# A nanobody against a proline and its neighbours on a NUDIX protein

A proline in a helix was the landmark of this site, offering a small nonpolar ring with a glutamine on either side and a lysine nearby. It belonged to a NUDIX domain-containing protein from Bacillales, and the binder was a nanobody. All structures and changes in binding described here were computed, not measured.

Target sequence: MNHPIRVKAGALIIQDQKVLLAKFKDENGIHYNLPGGGVEKGESTSEAAVREAKEEAGVDVIVANLAFIYEYAPHQNDYIFGNTPNLSLFFDCRISGMDSPLPDSPDLNQVGAEWILIVKLETITLYPKIQPQIKAYAAGLYSADLIEESRLGK

Starting nanobody: EVQLVESGGGLVQAGGSLRLSCAASGFTSSNYLMTWYRQAPGKEREWVAAILHTGRTNYADSVKGRFTISRDNSKNTVYLQMNSLKPEDTAVYYCNVLDLDGEEEEGDYWGQGTQVTVSS

A model of the two together, with the target as the first chain:
């Protein structure tokens, strides 16, 4: 059976030359993602980004604009992230409320959230591996582009 | 192997000018971002100015109107012209290149840095 494209939404939260990332630990070690996840029944993509920022990063945000779109096509990527194709919309988000503890039921394997200096993004494991695009976006020289997993660095 | 070599740092009086150079070798990507950062003693490394492979540029607010980033493709070199220097511009200045195509083994390359000291 074909897997339809799953729509996901996430938050790019940049403040004081840092980006806020969700932190995970699994059998392969520590890795990070932008806060994000599947769009749920009854919500828009921007509402999903706001919800995911709260759930995975513990912050209330407002959406400023679309930063970029990421696509995972399994057949082009040796199914490294599974069988489900996805299209993730990452929104530039601004914190509007104070920090709060992560919800009681964070994603499986999530161990926290962390502000990471953008200049140090190459020192961490980030999925998808879009450190260059985050840095270019933060520099004001990149936006509204489609980032395909098959074109990212190994 | 990609290498970045900065030069042009030195001691200058406030109000003076310096031009930094960053010579790149071994870099083959056509889609890239070249960035100048600086780090003052006891502070985090901070973004200063960037130039995209298309020639588009951007600057930190603290240096707008005083600093100009440019490049010379024939020499594979990026420059930072620093005018109207202030004591708060004192820092080690670093050149950085980002590969936006994924063609290089690393996505991020750094030079060794060059010291800029602005005396009052």
């Amino acid at each position: 059976m074909n897997h339809p494209i799953r729509v996901k939404a996430g938050a790019l939260i940049i403040q004081d030359q840092k980006v806020l990332l969700a932190k995970f630990k699994d059998e392969n070690g520590i890795h990070y993602n932008l806060p994000g996840g599947g769009v749920e029944k009854g919500e828009s993509t921007s509402e999903a980004a706001v919800r995911e920022a709260k759930e995975e990063a513990g912050v209330d945000v407002i959406v400023a604009n679309l930063a970029f779109i990421y696509e995972y096509a399994p057949h082009q990527n040796d199914y490294i992230f599974g069988n489900t194709p996805n299209l993730s919309l990452f929104f530039d988000c601004r914190i509007s409320g104070m920090d709060s503890p992560l919800p009681d039921s964070p994603d499986l394997n999530q161990v926290g959230a962390e502000w990471i200096l953008i200049v140090k993004l190459e020192t961490i494991t980030l999925y998808p591996k879009i450190q260059p695009q985050i840095k270019a976006y933060a520099a004001g020289l990149y936006s509204a582009d489609l980032i395909e997993e098959s074109r990212l660095g190994k | 192997e990609v290498q970045l070599v900065e030069s042009g740092g030195g001691l200058v009086q406030a109000g003076g000018s310096l031009r930094l150079s960053c010579a790149a070798s071994g870099f083959t990507s056509s889609n890239y971002l070249m960035t100048w950062y600086r780090q003052a003693p006891g502070k985090e490394r901070e973004w200063v100015a960037a130039i995209l492979h298309t020639g588009r540029t951007n600057y930190a607010d603290s240096v707008k109107g005083r600093f100009t980033i440019s490049r010379d493709n024939s020499k594979n070199t990026v420059y930072l012209q620093m005018n109207s220097l202030k004591p708060e511009d004192t820092a080690v200045y670093y050149c950085n290149v980002l590969d936006l195509d994924g063609e290089e083994e690393e996505g991020d390359y750094w030079g060794q840095g060059t010291q800029v000291t602005v005396s009052s």

Numbering runs sequentially along each chain, without an antibody scheme, and every mutation was in the binder. Each variant was built on the best design so far, the baseline, and compared with it.

At the start, CDR3 residues L98 and L100 rested on that proline, target P132. CDR1 and CDR2 met target A136, A139 and L141, while the framework lay against target L117 and V119.

## CDR3 and CDR1

When G102N was applied to the binder, predicted binding fell sharply. The CDR3 glycine had only grazed target R151 and G153, and with asparagine the complex could not be placed reliably. Glycine allows unusual backbone angles, so the loop's shape may have suffered, but such light contacts did not explain the loss.

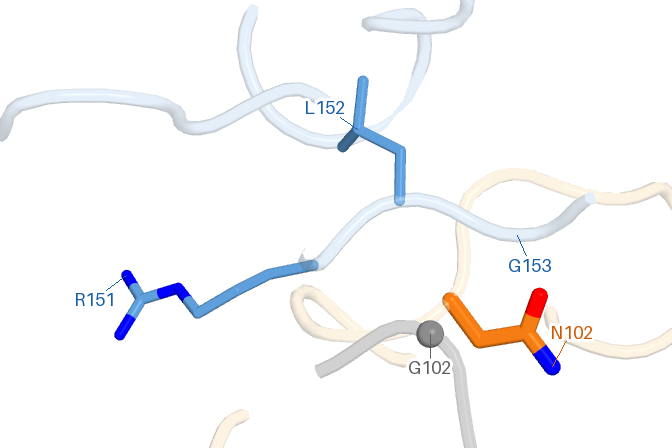
G102N beside target R151, L152 and G153, with the old side chain in gray, the new one in orange and target residues in blue. Each close-up shows one of several predicted models, with close polar atoms joined by dashes; the text counts only contacts that most of the models share.

Next came E103R/G107Y, which gave a tighter predicted binder and became the baseline. Binder position 103 had no lasting target contact before or after. G107 had just brushed target E122 and P132, whereas Y107 lay against E122, Q131 and P132 and hydrogen-bonded to Q131. Tyrosine can suit such a partly polar surface, but the two mutations came together, so neither could claim the gain.

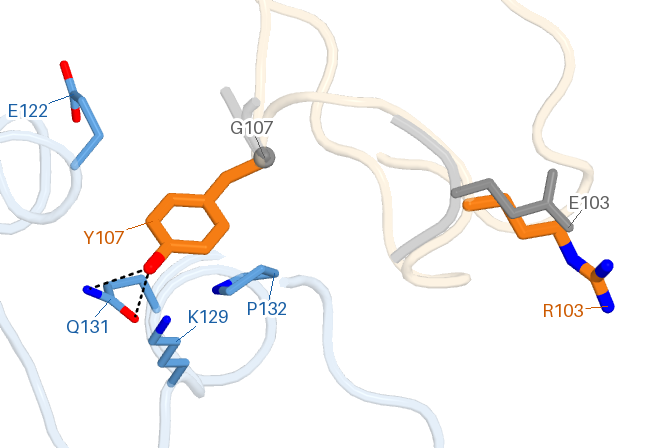
G107Y and E103R, with target E122, K129, Q131 and P132.

Introduced into this baseline, L33E produced a large loss in predicted binding. The CDR1 leucine had sat against target A136 and L141, and the glutamate version had no dependable binding geometry. Burying a carboxylate against nonpolar side chains, with nothing to replace its water, was the likely cost.

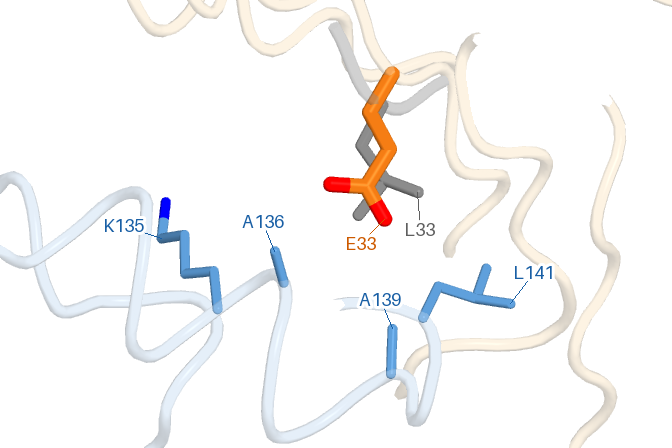
L33E laid onto the earlier design's pose, with target K135, A136, A139 and L141.

With Y107S, computed binding stayed about flat, and the baseline kept its tyrosine. Serine still touched target P132 but gave up E122 and Q131, including the hydrogen bond. The ring therefore looked dispensable. The earlier gain might have come from replacing a flexible glycine, or from the charge reversal at binder position 103.

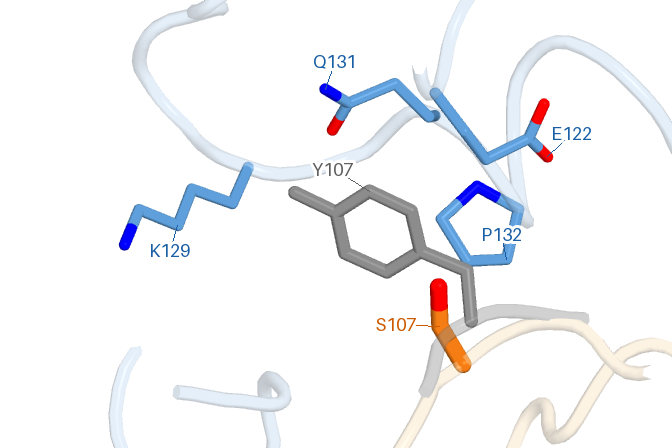
Y107S, with target E122, K129, Q131 and P132.

The S29A variant was predicted to bind about as tightly as the baseline and was not kept. Neither side chain at this CDR1 position held a contact with the target, so removing the hydroxyl had little to disturb.

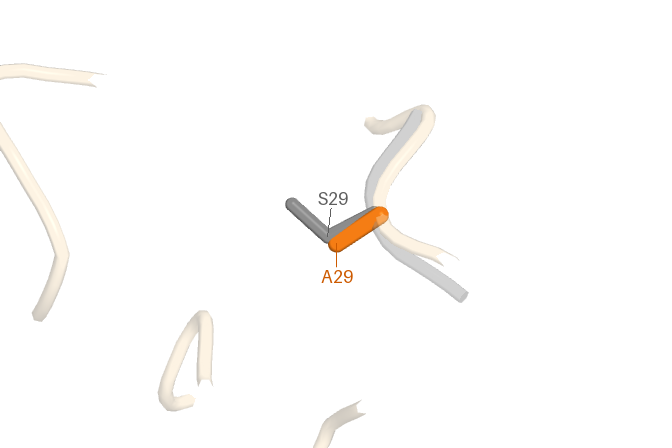
S29A, with no target residue close enough to be drawn.

## The CDR3 stretch around target P132

Putting L98V into the baseline produced a gain in predicted binding, and it was carried forward. Leucine had touched target P132 and K135, while valine touched only the proline. Since no contact was added, the benefit may have come from less crowding or from a beta-branched residue steadying the base of CDR3.

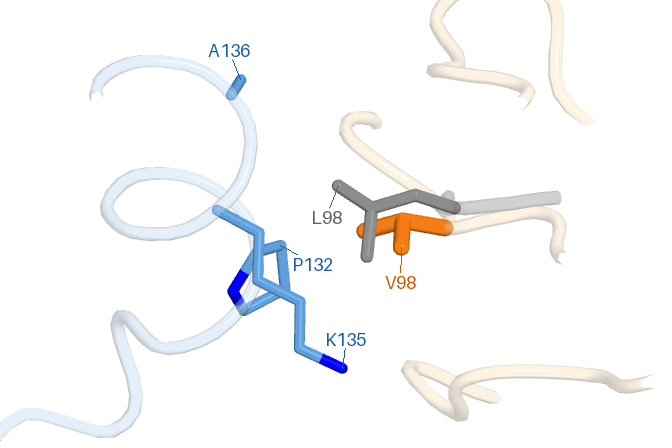
L98V, with target P132, K135 and A136.

When G102R was applied, modelled binding held roughly level, so glycine stayed. In place of glancing contacts with target R151, L152 and G153, arginine reached K129 and P132 and hydrogen-bonded to Q131 and the K129 backbone. Its own backbone bonded to that of target G153, and the binder's L100 backbone gained a bond to target Q133. Ordering and desolvating a long side chain may have cancelled these gains. Glycine was evidently not the only option here, so the asparagine result was no simple matter of size.

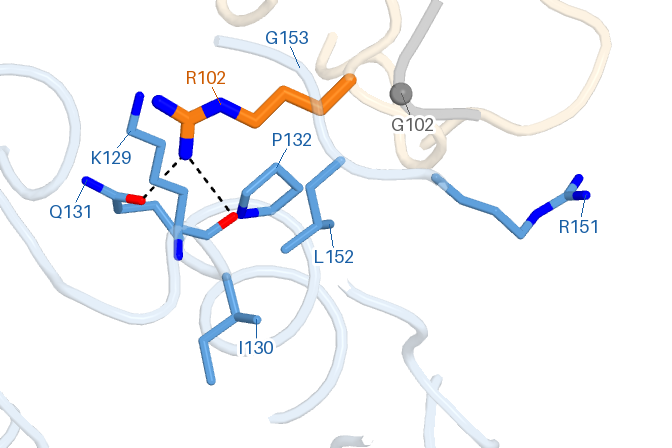
G102R, with target K129, Q131, P132, R151 and G153 among the residues drawn.

The pair L100D/D108I gave a far looser predicted binder, with no trustworthy arrangement of the complex. Binder L100 had covered target P132 and A136. Binder D108 had formed a salt bridge with target K135 while lying against the like-charged E122. Putting a charge on the nonpolar patch and removing the salt bridge were both possible causes, and this variant could not separate them.

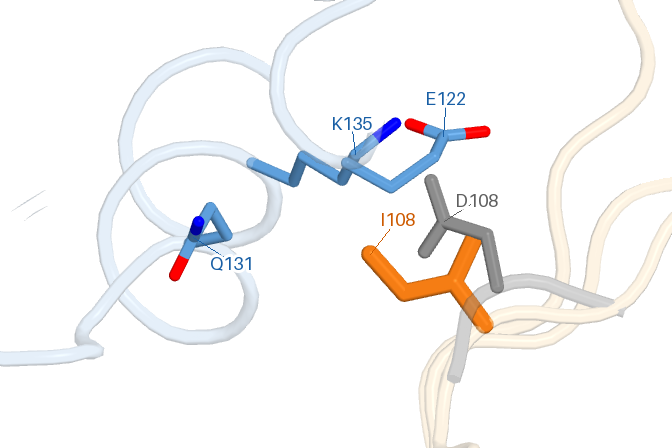
D108I, with target E122, Q131 and K135.

Introducing D101E produced no net change in expected binding, and it was left out. Both acids only skimmed target R151, so the extra methylene found nothing new.

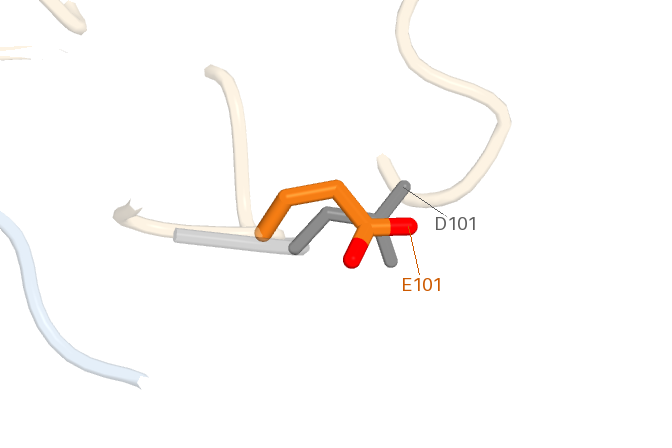
D101E, with no target residue near enough to be shown.

## CDR2 and the middle of CDR3

With A50V/G102M applied, predicted binding dropped steeply. A50 in CDR2 had lightly touched target A139 and L141, and G102 had done the same with target R151 through G153. The variant could not be positioned with confidence. Valine may have crowded a snug spot, or methionine may have upset the loop without offering arginine's side-chain hydrogen bonds.

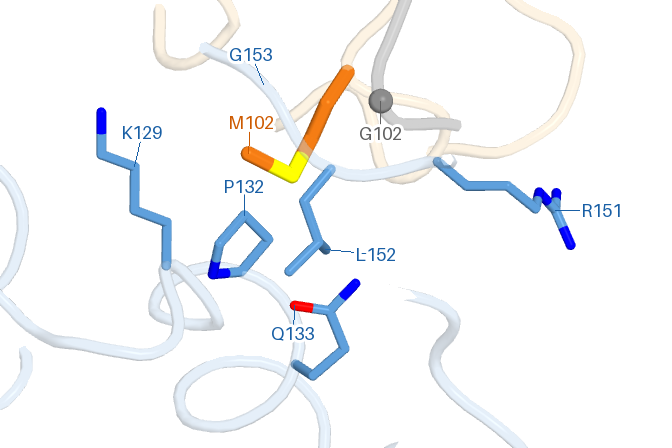
G102M, with target K129, P132, Q133, R151, L152 and G153.

For D99H, the predicted grip on the target was about the same as the baseline's, which stood. Histidine, like aspartate, hardly reached target P132. Hydrogen bonds appeared elsewhere, from the binder's L100 backbone to target Q133, between the backbones of binder G102 and target G153, and from binder R103 to the target S150 backbone. Again, added bonds brought no clear benefit.

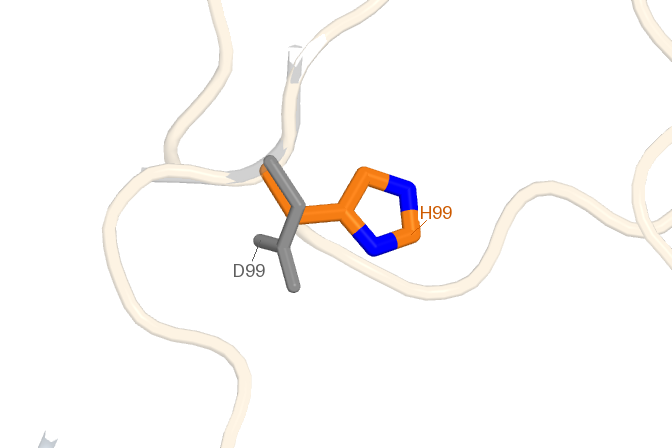
D99H, with no target residue within drawing range.

Introduced together, L100W/G102D produced a loss in predicted binding. Tryptophan kept leucine's contact with target P132 but traded A136 for Q133 and Y142. Aspartate stayed as loosely engaged with target R151 through G153 as glycine had been. The bulky ring may have fitted less well, or the acid may have disturbed the loop.

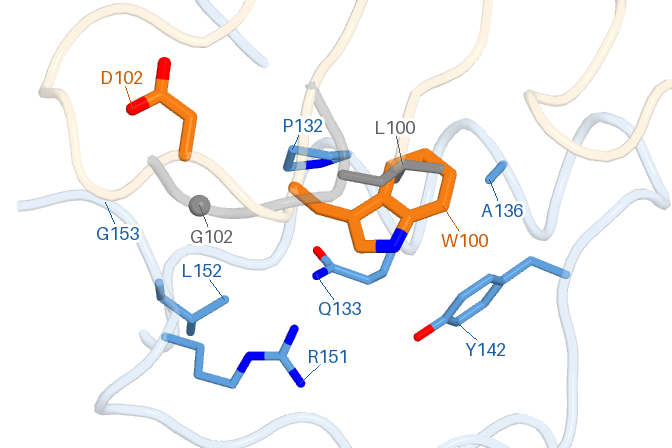
L100W and G102D, with target P132, Q133, A136, Y142 and R151 through G153.

When R56I/G102D was applied, computed binding went down a long way. Isoleucine preserved the CDR2 contact with target L141 but lost arginine's hydrogen bond to the target G140 backbone. D102 again made only passing contact, and a new salt bridge between binder D101 and target R151 did not compensate. The lost bond was a plausible cause, though G102D, never tested alone, was shared with the previous variant.

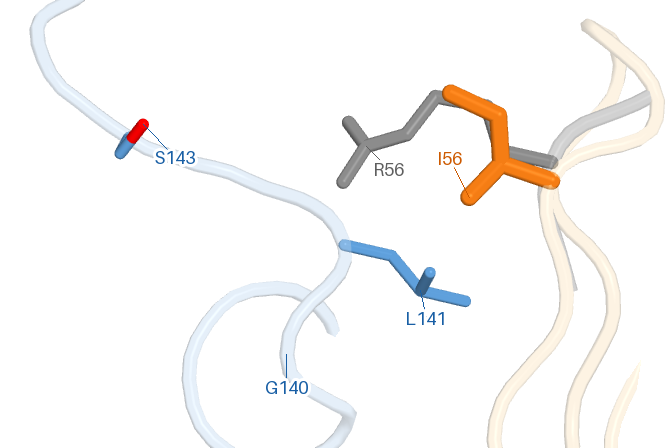
R56I, with target G140, L141 and S143.

## The CDR3 flank facing target E122

The combination E104D/D108Y made a tighter predicted binder and became the baseline. Binder position 104 went from no stable contact to a faint one with target G153, whose backbone also bonded to that of binder G102. Y108 lay against target E122, giving up both aspartate's like-charge approach to it and the salt bridge with target K135. That bridge was thus not essential. Relief of repulsion may have helped, although neither mutation was isolated.

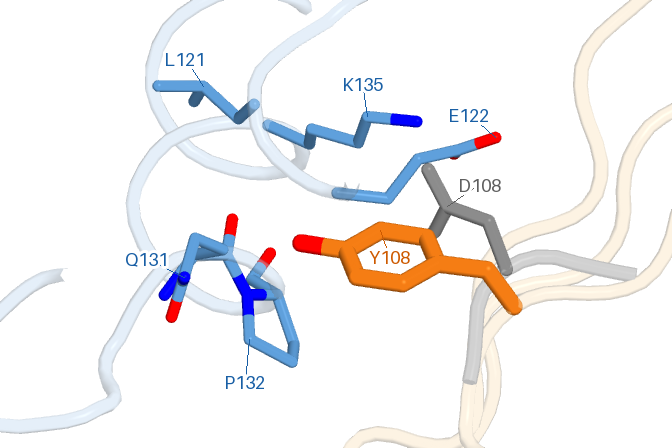
D108Y, with target L121, E122, Q131, P132 and K135.

Added to that baseline, L100V/Y108F produced a loss in predicted binding and was dropped. Valine left target P132, touching Y142 instead and bonding to Q133 through its backbone. Phenylalanine kept the contact with target E122 and spread onto Q131, P132 and K135. Losing leucine's cover of the proline, or the tyrosine hydroxyl, may have outweighed this wider contact.

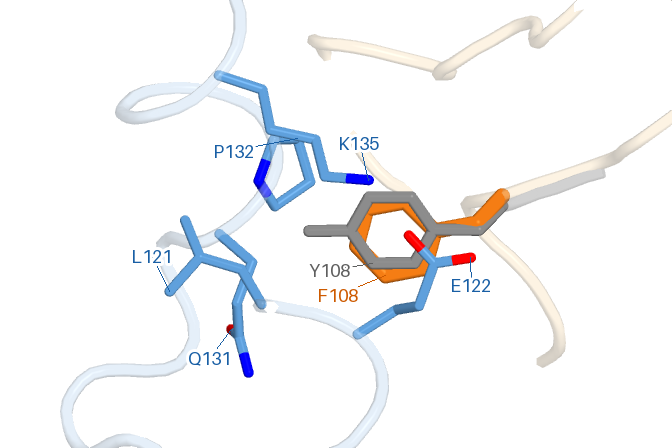
Y108F, with target L121, E122, Q131, P132 and K135.

## The interface as a whole

The best design carried L98V/E103R/E104D/G107Y/D108Y. It was predicted to bind far better than the start, with a confidently modelled interface.

Final nanobody: EVQLVESGGGLVQAGGSLRLSCAASGFTSSNYLMTWYRQAPGKEREWVAAILHTGRTNYADSVKGRFTISRDNSKNTVYLQMNSLKPEDTAVYYCNVVDLDGRDEEYYYWGQGTQVTVSS

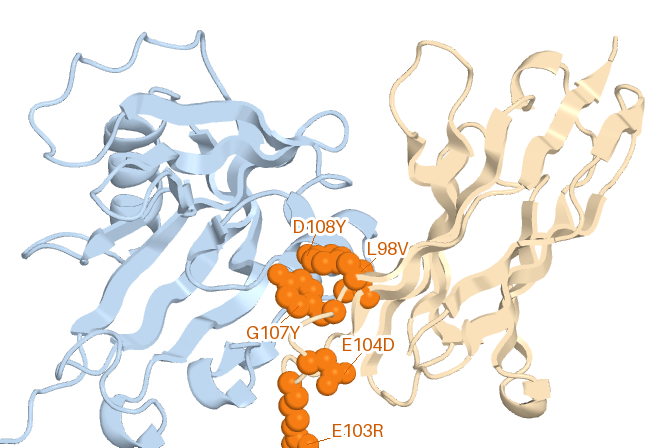
The final complex, with the target in pale blue, the binder in pale orange and side chains that differ from the start as orange spheres.

The predictions favored nonpolar cover for target P132, with valine at binder position 98 and leucine at 100. Every variant replacing that leucine fared worse, though each carried a second mutation. Binder Y108 beside target E122 belonged to the best design, and position 107 accepted tyrosine or serine.

On the other side, the models favored leucine over an acid at binder position 33, against target A136. Binder L52, R56 and N58 surrounded target L141, with R56 and N58 bonding to the target backbone at G140 and A139. The untested framework contacts persisted: binder Y37, R45 and W110 on target V119, E44 on L117, and W47 on A139.

At binder position 102, the predictions favored glycine or arginine, argued against asparagine, and left aspartate and methionine suspect. Above all, they favored keeping charge off the nonpolar patch and not treating extra contacts as a gain in themselves.